The target is a DUF7344 domain-containing protein from unclassified Haladaptatus.

Target sequence: MNSNSTLRDEGTDMTAFDLSSPEMASVVTDWRRRAVLTYLRDNGAVQLSELASHLARKKANEEGRGPTRSDERRTRVTLHHVDVPFLADAGMVTYDTVSRIVTPTPTVDRLGAPFFTTG

Starting minibinder sequence: SLFDDDFSPREELEILRDYFREQLEETADTPDEPEEAEHPARRIERLASGGPFRILRPVIRAAREGALGLKAFLRRVAEAIEAELAR

All structures and effects on binding described here come from computation, not from experiment.

Trial 1 mutates the binder from R to E at position 43, in helix 3, where the arginine lies near the target's like-charged R33. Predicted affinity increases, making this the running best. The pose shifts, and E43 forms a salt bridge with R33, hydrogen bonds to S26 and rests against F86. Turning repulsion into attraction probably explains the gain.

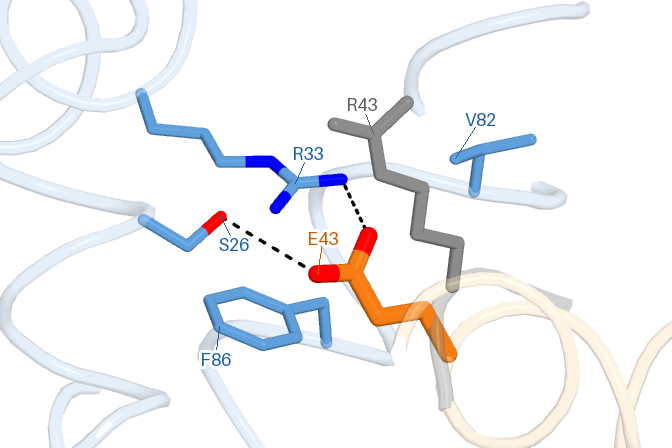
R to E at position 43 with target S26, R33, V82 and F86, showing the old side chain in gray, the new in orange and target residues in blue. Here and below, any dashes link polar atoms that lie close in one sampled model; some don't hold up in repeat predictions, and the text doesn't count them.

Trial 2 combines D to H at position 4, R to K at position 46 and F to M at position 53. D4 has no lasting contact, R46 meets target P85 and pairs with D89, and F53 grazes H81. The modelled interface deteriorates sharply. The binder shifts, and none of the new residues holds the target. Losing the D89 salt bridge may matter, but the mutations are not tested separately.

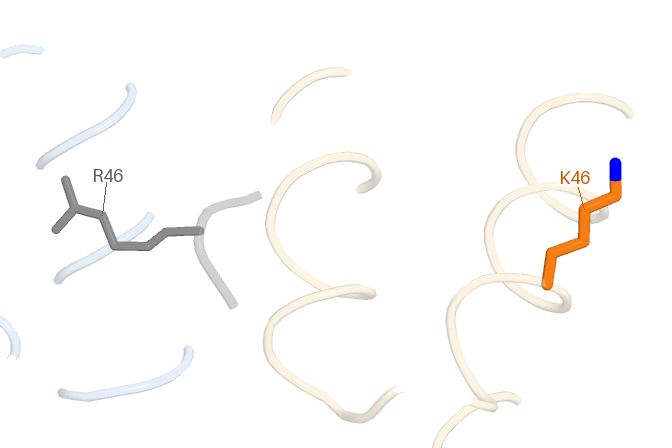
R to K at position 46, with the old binder laid onto the new pose and no target residue close enough to draw.

Trial 3 brings F to L at position 3, L to I at position 16 and P to A at position 40. Only L16, in helix 2, steadily touches the target, at V77 and H81. The variant is predicted to bind better, and all three mutations carry forward. I16 keeps the same partners and the other two add none, so the contacts do not explain the gain.

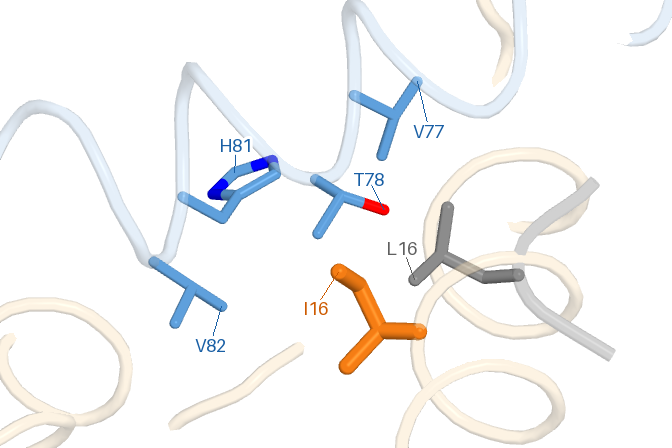
L to I at position 16, with target V77, T78, H81 and V82.

Trial 4 changes F to M at position 7, a loop site lying against target R73, R76 and V77. The mutation is predicted to be neutral and is not kept. M7 loses R76 while binder D6 gains a salt bridge with R73, which may compensate.

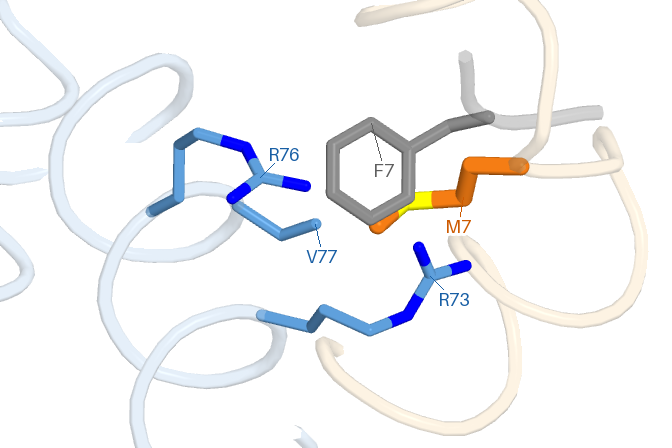
F to M at position 7, with target R73, R76 and V77.

Trial 5 makes S to A at position 1, I to Y at position 16 and R to G at position 46. S1 is free of the target, I16 sits on V77 and H81, and R46 pairs with D89. The set is computed to be strongly unfavorable. The binder cannot be placed reliably. Tyrosine may crowd its site, while glycine removes a charge and could loosen helix 3.

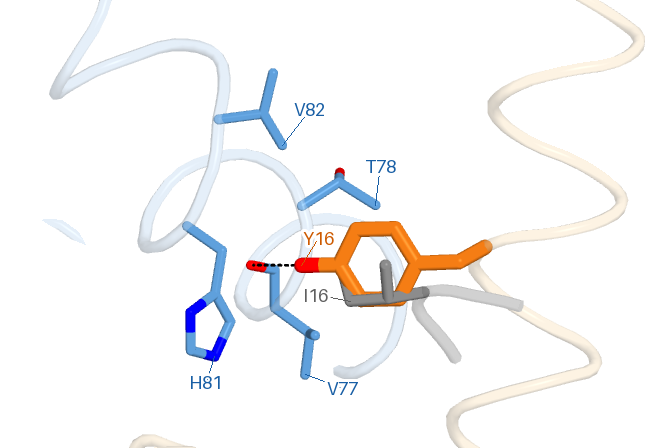
I to Y at position 16, with target V77, T78, H81 and V82.

Trial 6 swaps E to D at position 36, a helix 3 site with no stable target partner. Predicted affinity is essentially unchanged, and the running best stands. D36 also finds no partner, as might be expected when a peripheral side chain shortens but keeps its charge.

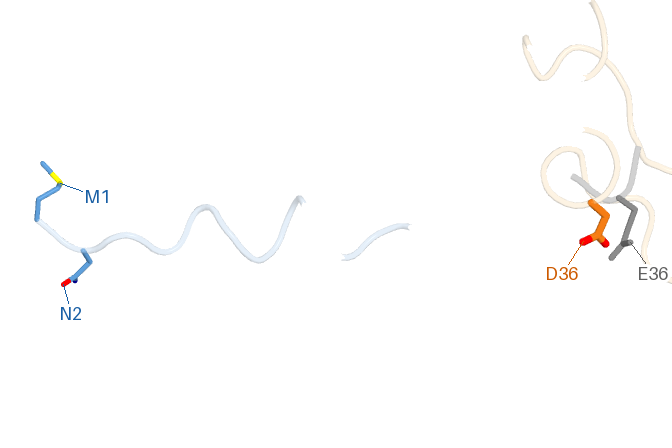
E to D at position 36, with target M1 and N2.

Trial 7 tests D to I at position 18, where the helix 2 aspartate forms a salt bridge with target R74. Predicted affinity decreases steeply. I18 makes no lasting contact and cannot balance the arginine's charge, suggesting that this ion pair is important.

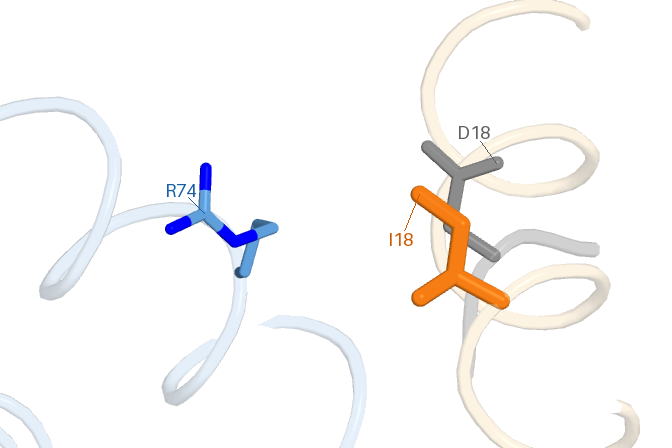
D to I at position 18, with target R74.

Trial 8 introduces I to V at position 15, which nestles against target R74 and V77 from helix 2. The variant is predicted to bind about as well and is set aside. V15 reaches both partners, so the extra carbon seems dispensable. Elsewhere, binder E43 loses its hydrogen bond to S26.

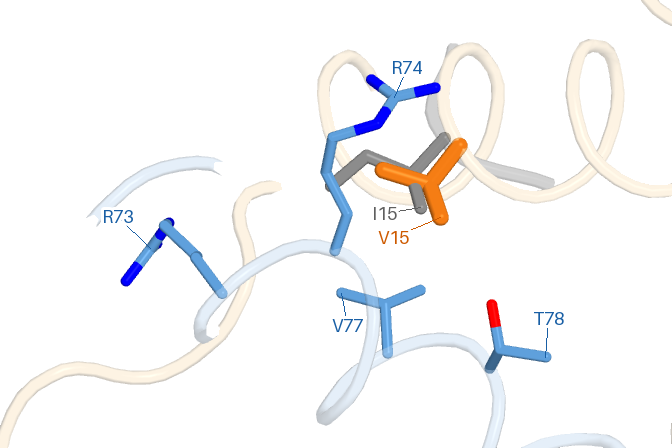
I to V at position 15, with target R73, R74, V77 and T78.

Trial 9 takes the same isoleucine, between target R74 and V77, and makes I to E at position 15. This is predicted to be strongly deleterious. E15 keeps both contacts and even adds a salt bridge with R74. The likely cost is partly burying a charge beside nonpolar V77, which a new ion pair need not repay.

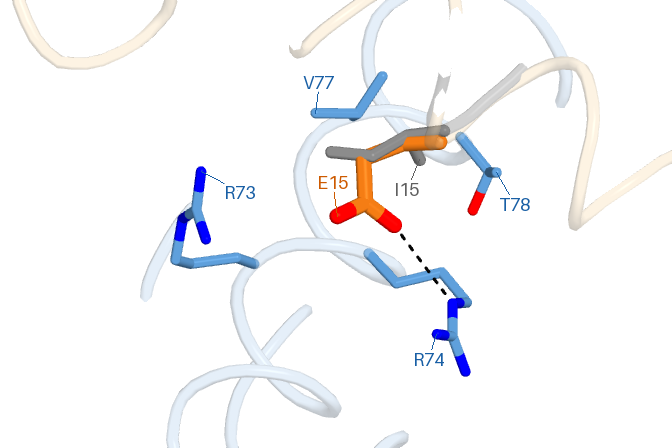
I to E at position 15, with target R73, R74, V77 and T78.

Trial 10 mutates Y to E at position 19. This helix 2 tyrosine hydrogen bonds to target R32 and lies across R32, T78 and V82. The modelled interface deteriorates. In a shifted pose, E19 pairs with R32 and touches T78 but leaves V82. The ring's broad surface appears more valuable than the added charge.

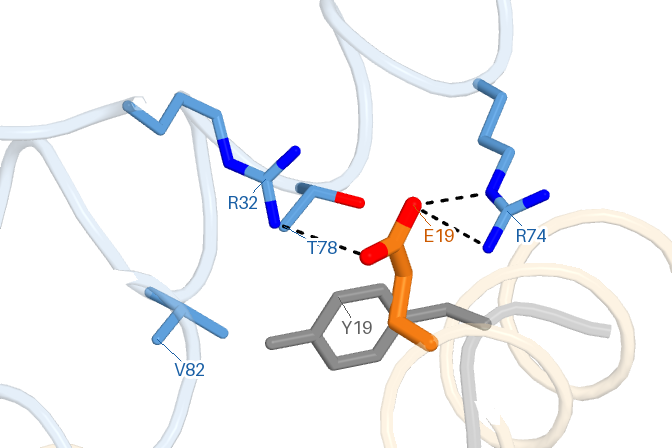
Y to E at position 19, with target R32, R74, T78 and V82.

Trial 11 joins E to Q at position 12, I to V at position 15 and G to E at position 50. E12 touches target V77 and hydrogen bonds to H81, I15 meets R74 and V77, and G50 sits in a loop without a partner. The modelled interface improves, giving a new running best. The contacts at these sites stay the same and offer no explanation. Since V15 alone is neutral in the predictions, the gain may involve Q12, E50 or the combination.

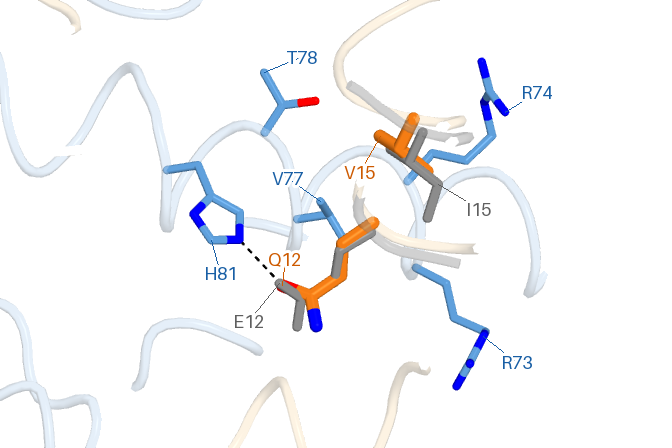
I to V at position 15 and E to Q at position 12, with target R73, R74, V77, T78 and H81.

Trial 12 applies F to I at position 7, Q to G at position 12 and I to Q at position 16. All three original residues touch target V77. F7 also meets R73 and R76, while Q12 and I16 engage H81. The variant is predicted to bind much worse. Binder I7 and L3 lose R76, G12 cannot make the H81 hydrogen bond, and Q16 puts a polar group against V77. These changes probably outweigh new salt bridges from binder D4 to R76 and R100.

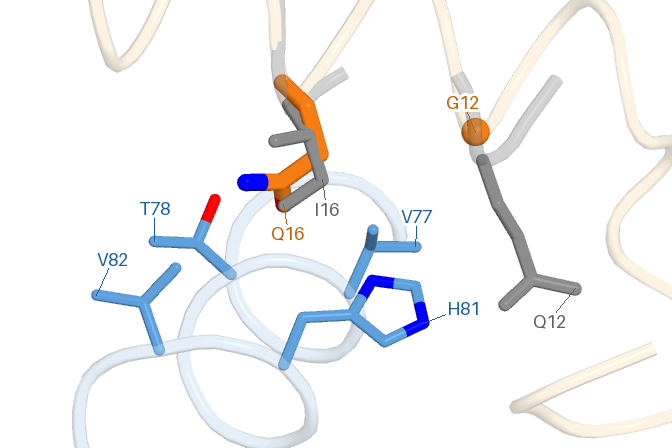
I to Q at position 16 and Q to G at position 12, with target V77, T78, H81 and V82.

Trial 13 groups I to K at position 16, F to L at position 53 and L to G at position 74. I16 contacts target V77 and H81, F53 leans on H81 from helix 4, and binder L74 in helix 5 has no target partner. Predicted affinity decreases greatly. No dependable binding arrangement emerges. A buried lysine, a lost ring or a helix weakened by glycine could each contribute.

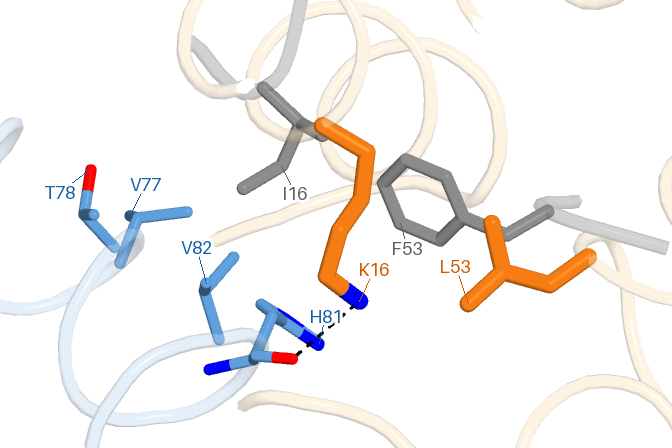
I to K at position 16 and F to L at position 53, with target V77, T78, H81 and V82.

Trial 14 changes Q to D at position 23, a helix 2 site without a persistent target contact. The mutation is computed to be unfavorable. Binder D23 makes none either, so the contacts give no reason, though aspartate generally suits helices less well than glutamine.

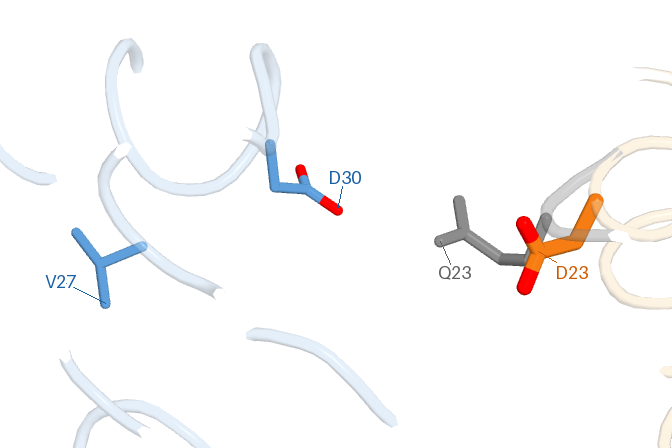
Q to D at position 23, with target V27 and D30.

Trial 15 isolates I to K at position 16, replacing the side chain that rests on target V77 and H81. The modelled interface deteriorates severely. Again the binder's placement is uncertain, showing that lysine alone suffices to disrupt the prediction. Its positive charge probably fits poorly on a largely nonpolar patch flanked by arginines.

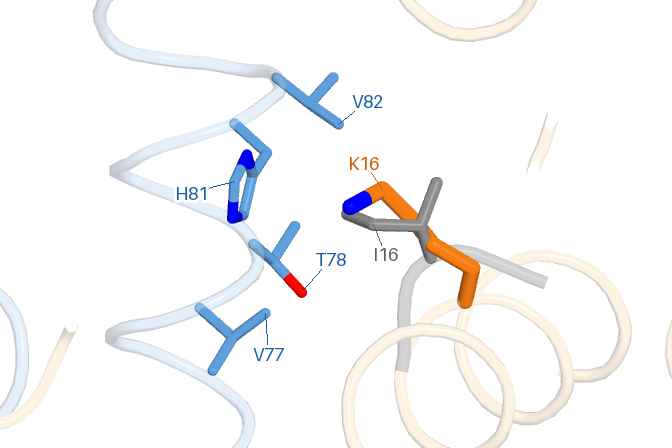
I to K at position 16, with target V77, T78, H81 and V82.

Trial 16 makes S to E at position 1, Q to L at position 12 and D to Y at position 18. S1 brushes target H80, Q12 contacts V77 and hydrogen bonds to H81, and D18 pairs with R74. Together they are predicted to be highly deleterious. The modelling settles on no trustworthy complex. Removing the acid at position 18 is a plausible cause, given trial 7, and leucine cannot make Q12's hydrogen bond.

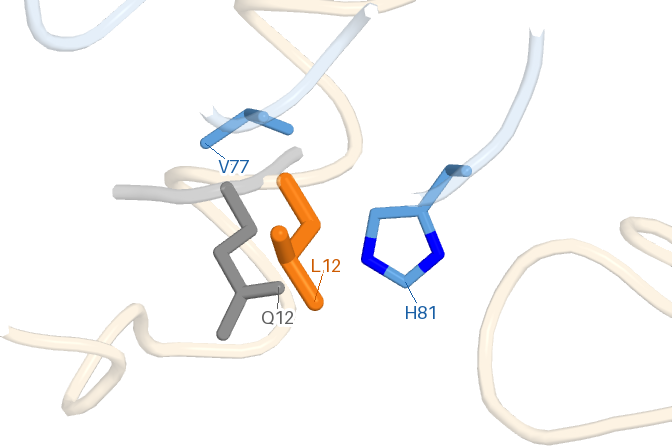
Q to L at position 12, with target V77 and H81.

Trial 17 tries E to Y at position 43, where the glutamate pairs with target R33 and touches F86. The variant is predicted to bind worse and is dropped. Y43 retains F86 and hydrogen bonds to target E23, while binder Y19 gains a hydrogen bond to R33. These apparently do not replace the salt bridge.

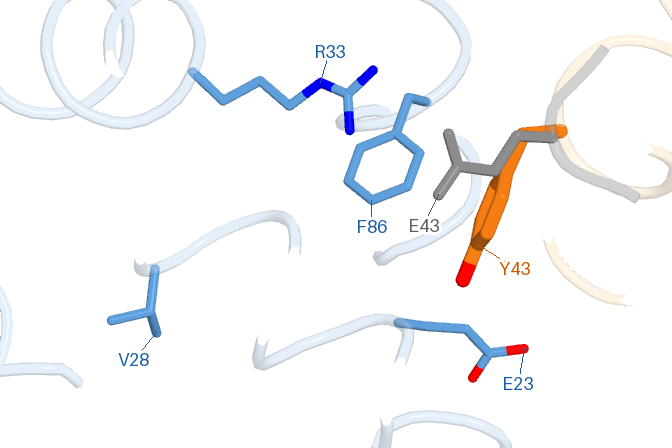
E to Y at position 43, with target E23, V28, R33 and F86.

The overall best is the trial 11 design, which carries the mutations of trials 1, 3 and 11. It is predicted to bind far better than the start, with a confidently modelled interface.

Final sequence: SLLDDDFSPREQLEVIRDYFREQLEETADTPDEPEEAEHAAREIERLASEGPFRILRPVIRAAREGALGLKAFLRRVAEAIEAELAR

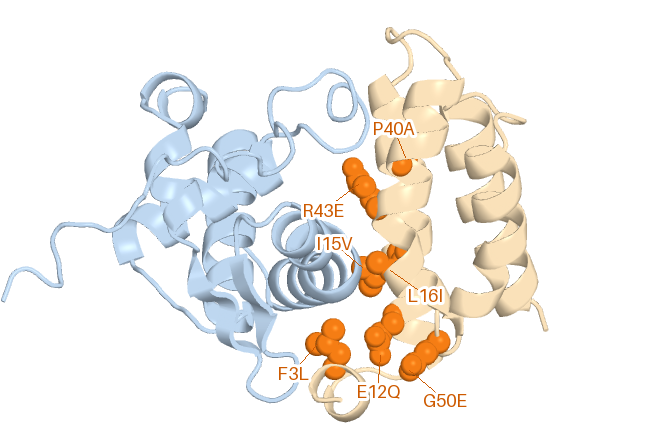
The final complex, with the target pale blue, the binder pale orange and side chains that differ from the start as orange spheres.

Against this target, the predictions favor a nonpolar center edged by complementary charges. The center covers target V77, H81 and V82, using valine or isoleucine at binder position 15, a compact hydrophobic residue at 16 and an aromatic ring at 19. Position 12 supplies a polar side chain that hydrogen bonds to H81, which L47 and F53 also contact. L3 and F7 cover the area around target R76, with methionine tolerated at 7.

At the edge, the predictions favor acids at binder positions 18 and 43, facing target R74 and R33. The final model also pairs binder D6 with R76, E11 with R73 and R46 with D89, though those pairs are not tested individually. The changes to avoid are removing the acid at 18 or 43, placing a positive charge opposite R33, putting aspartate at 23, and introducing glutamate at 15 or 19 or lysine at 16. An extra salt bridge is not predicted to help when it comes at the expense of the nonpolar center.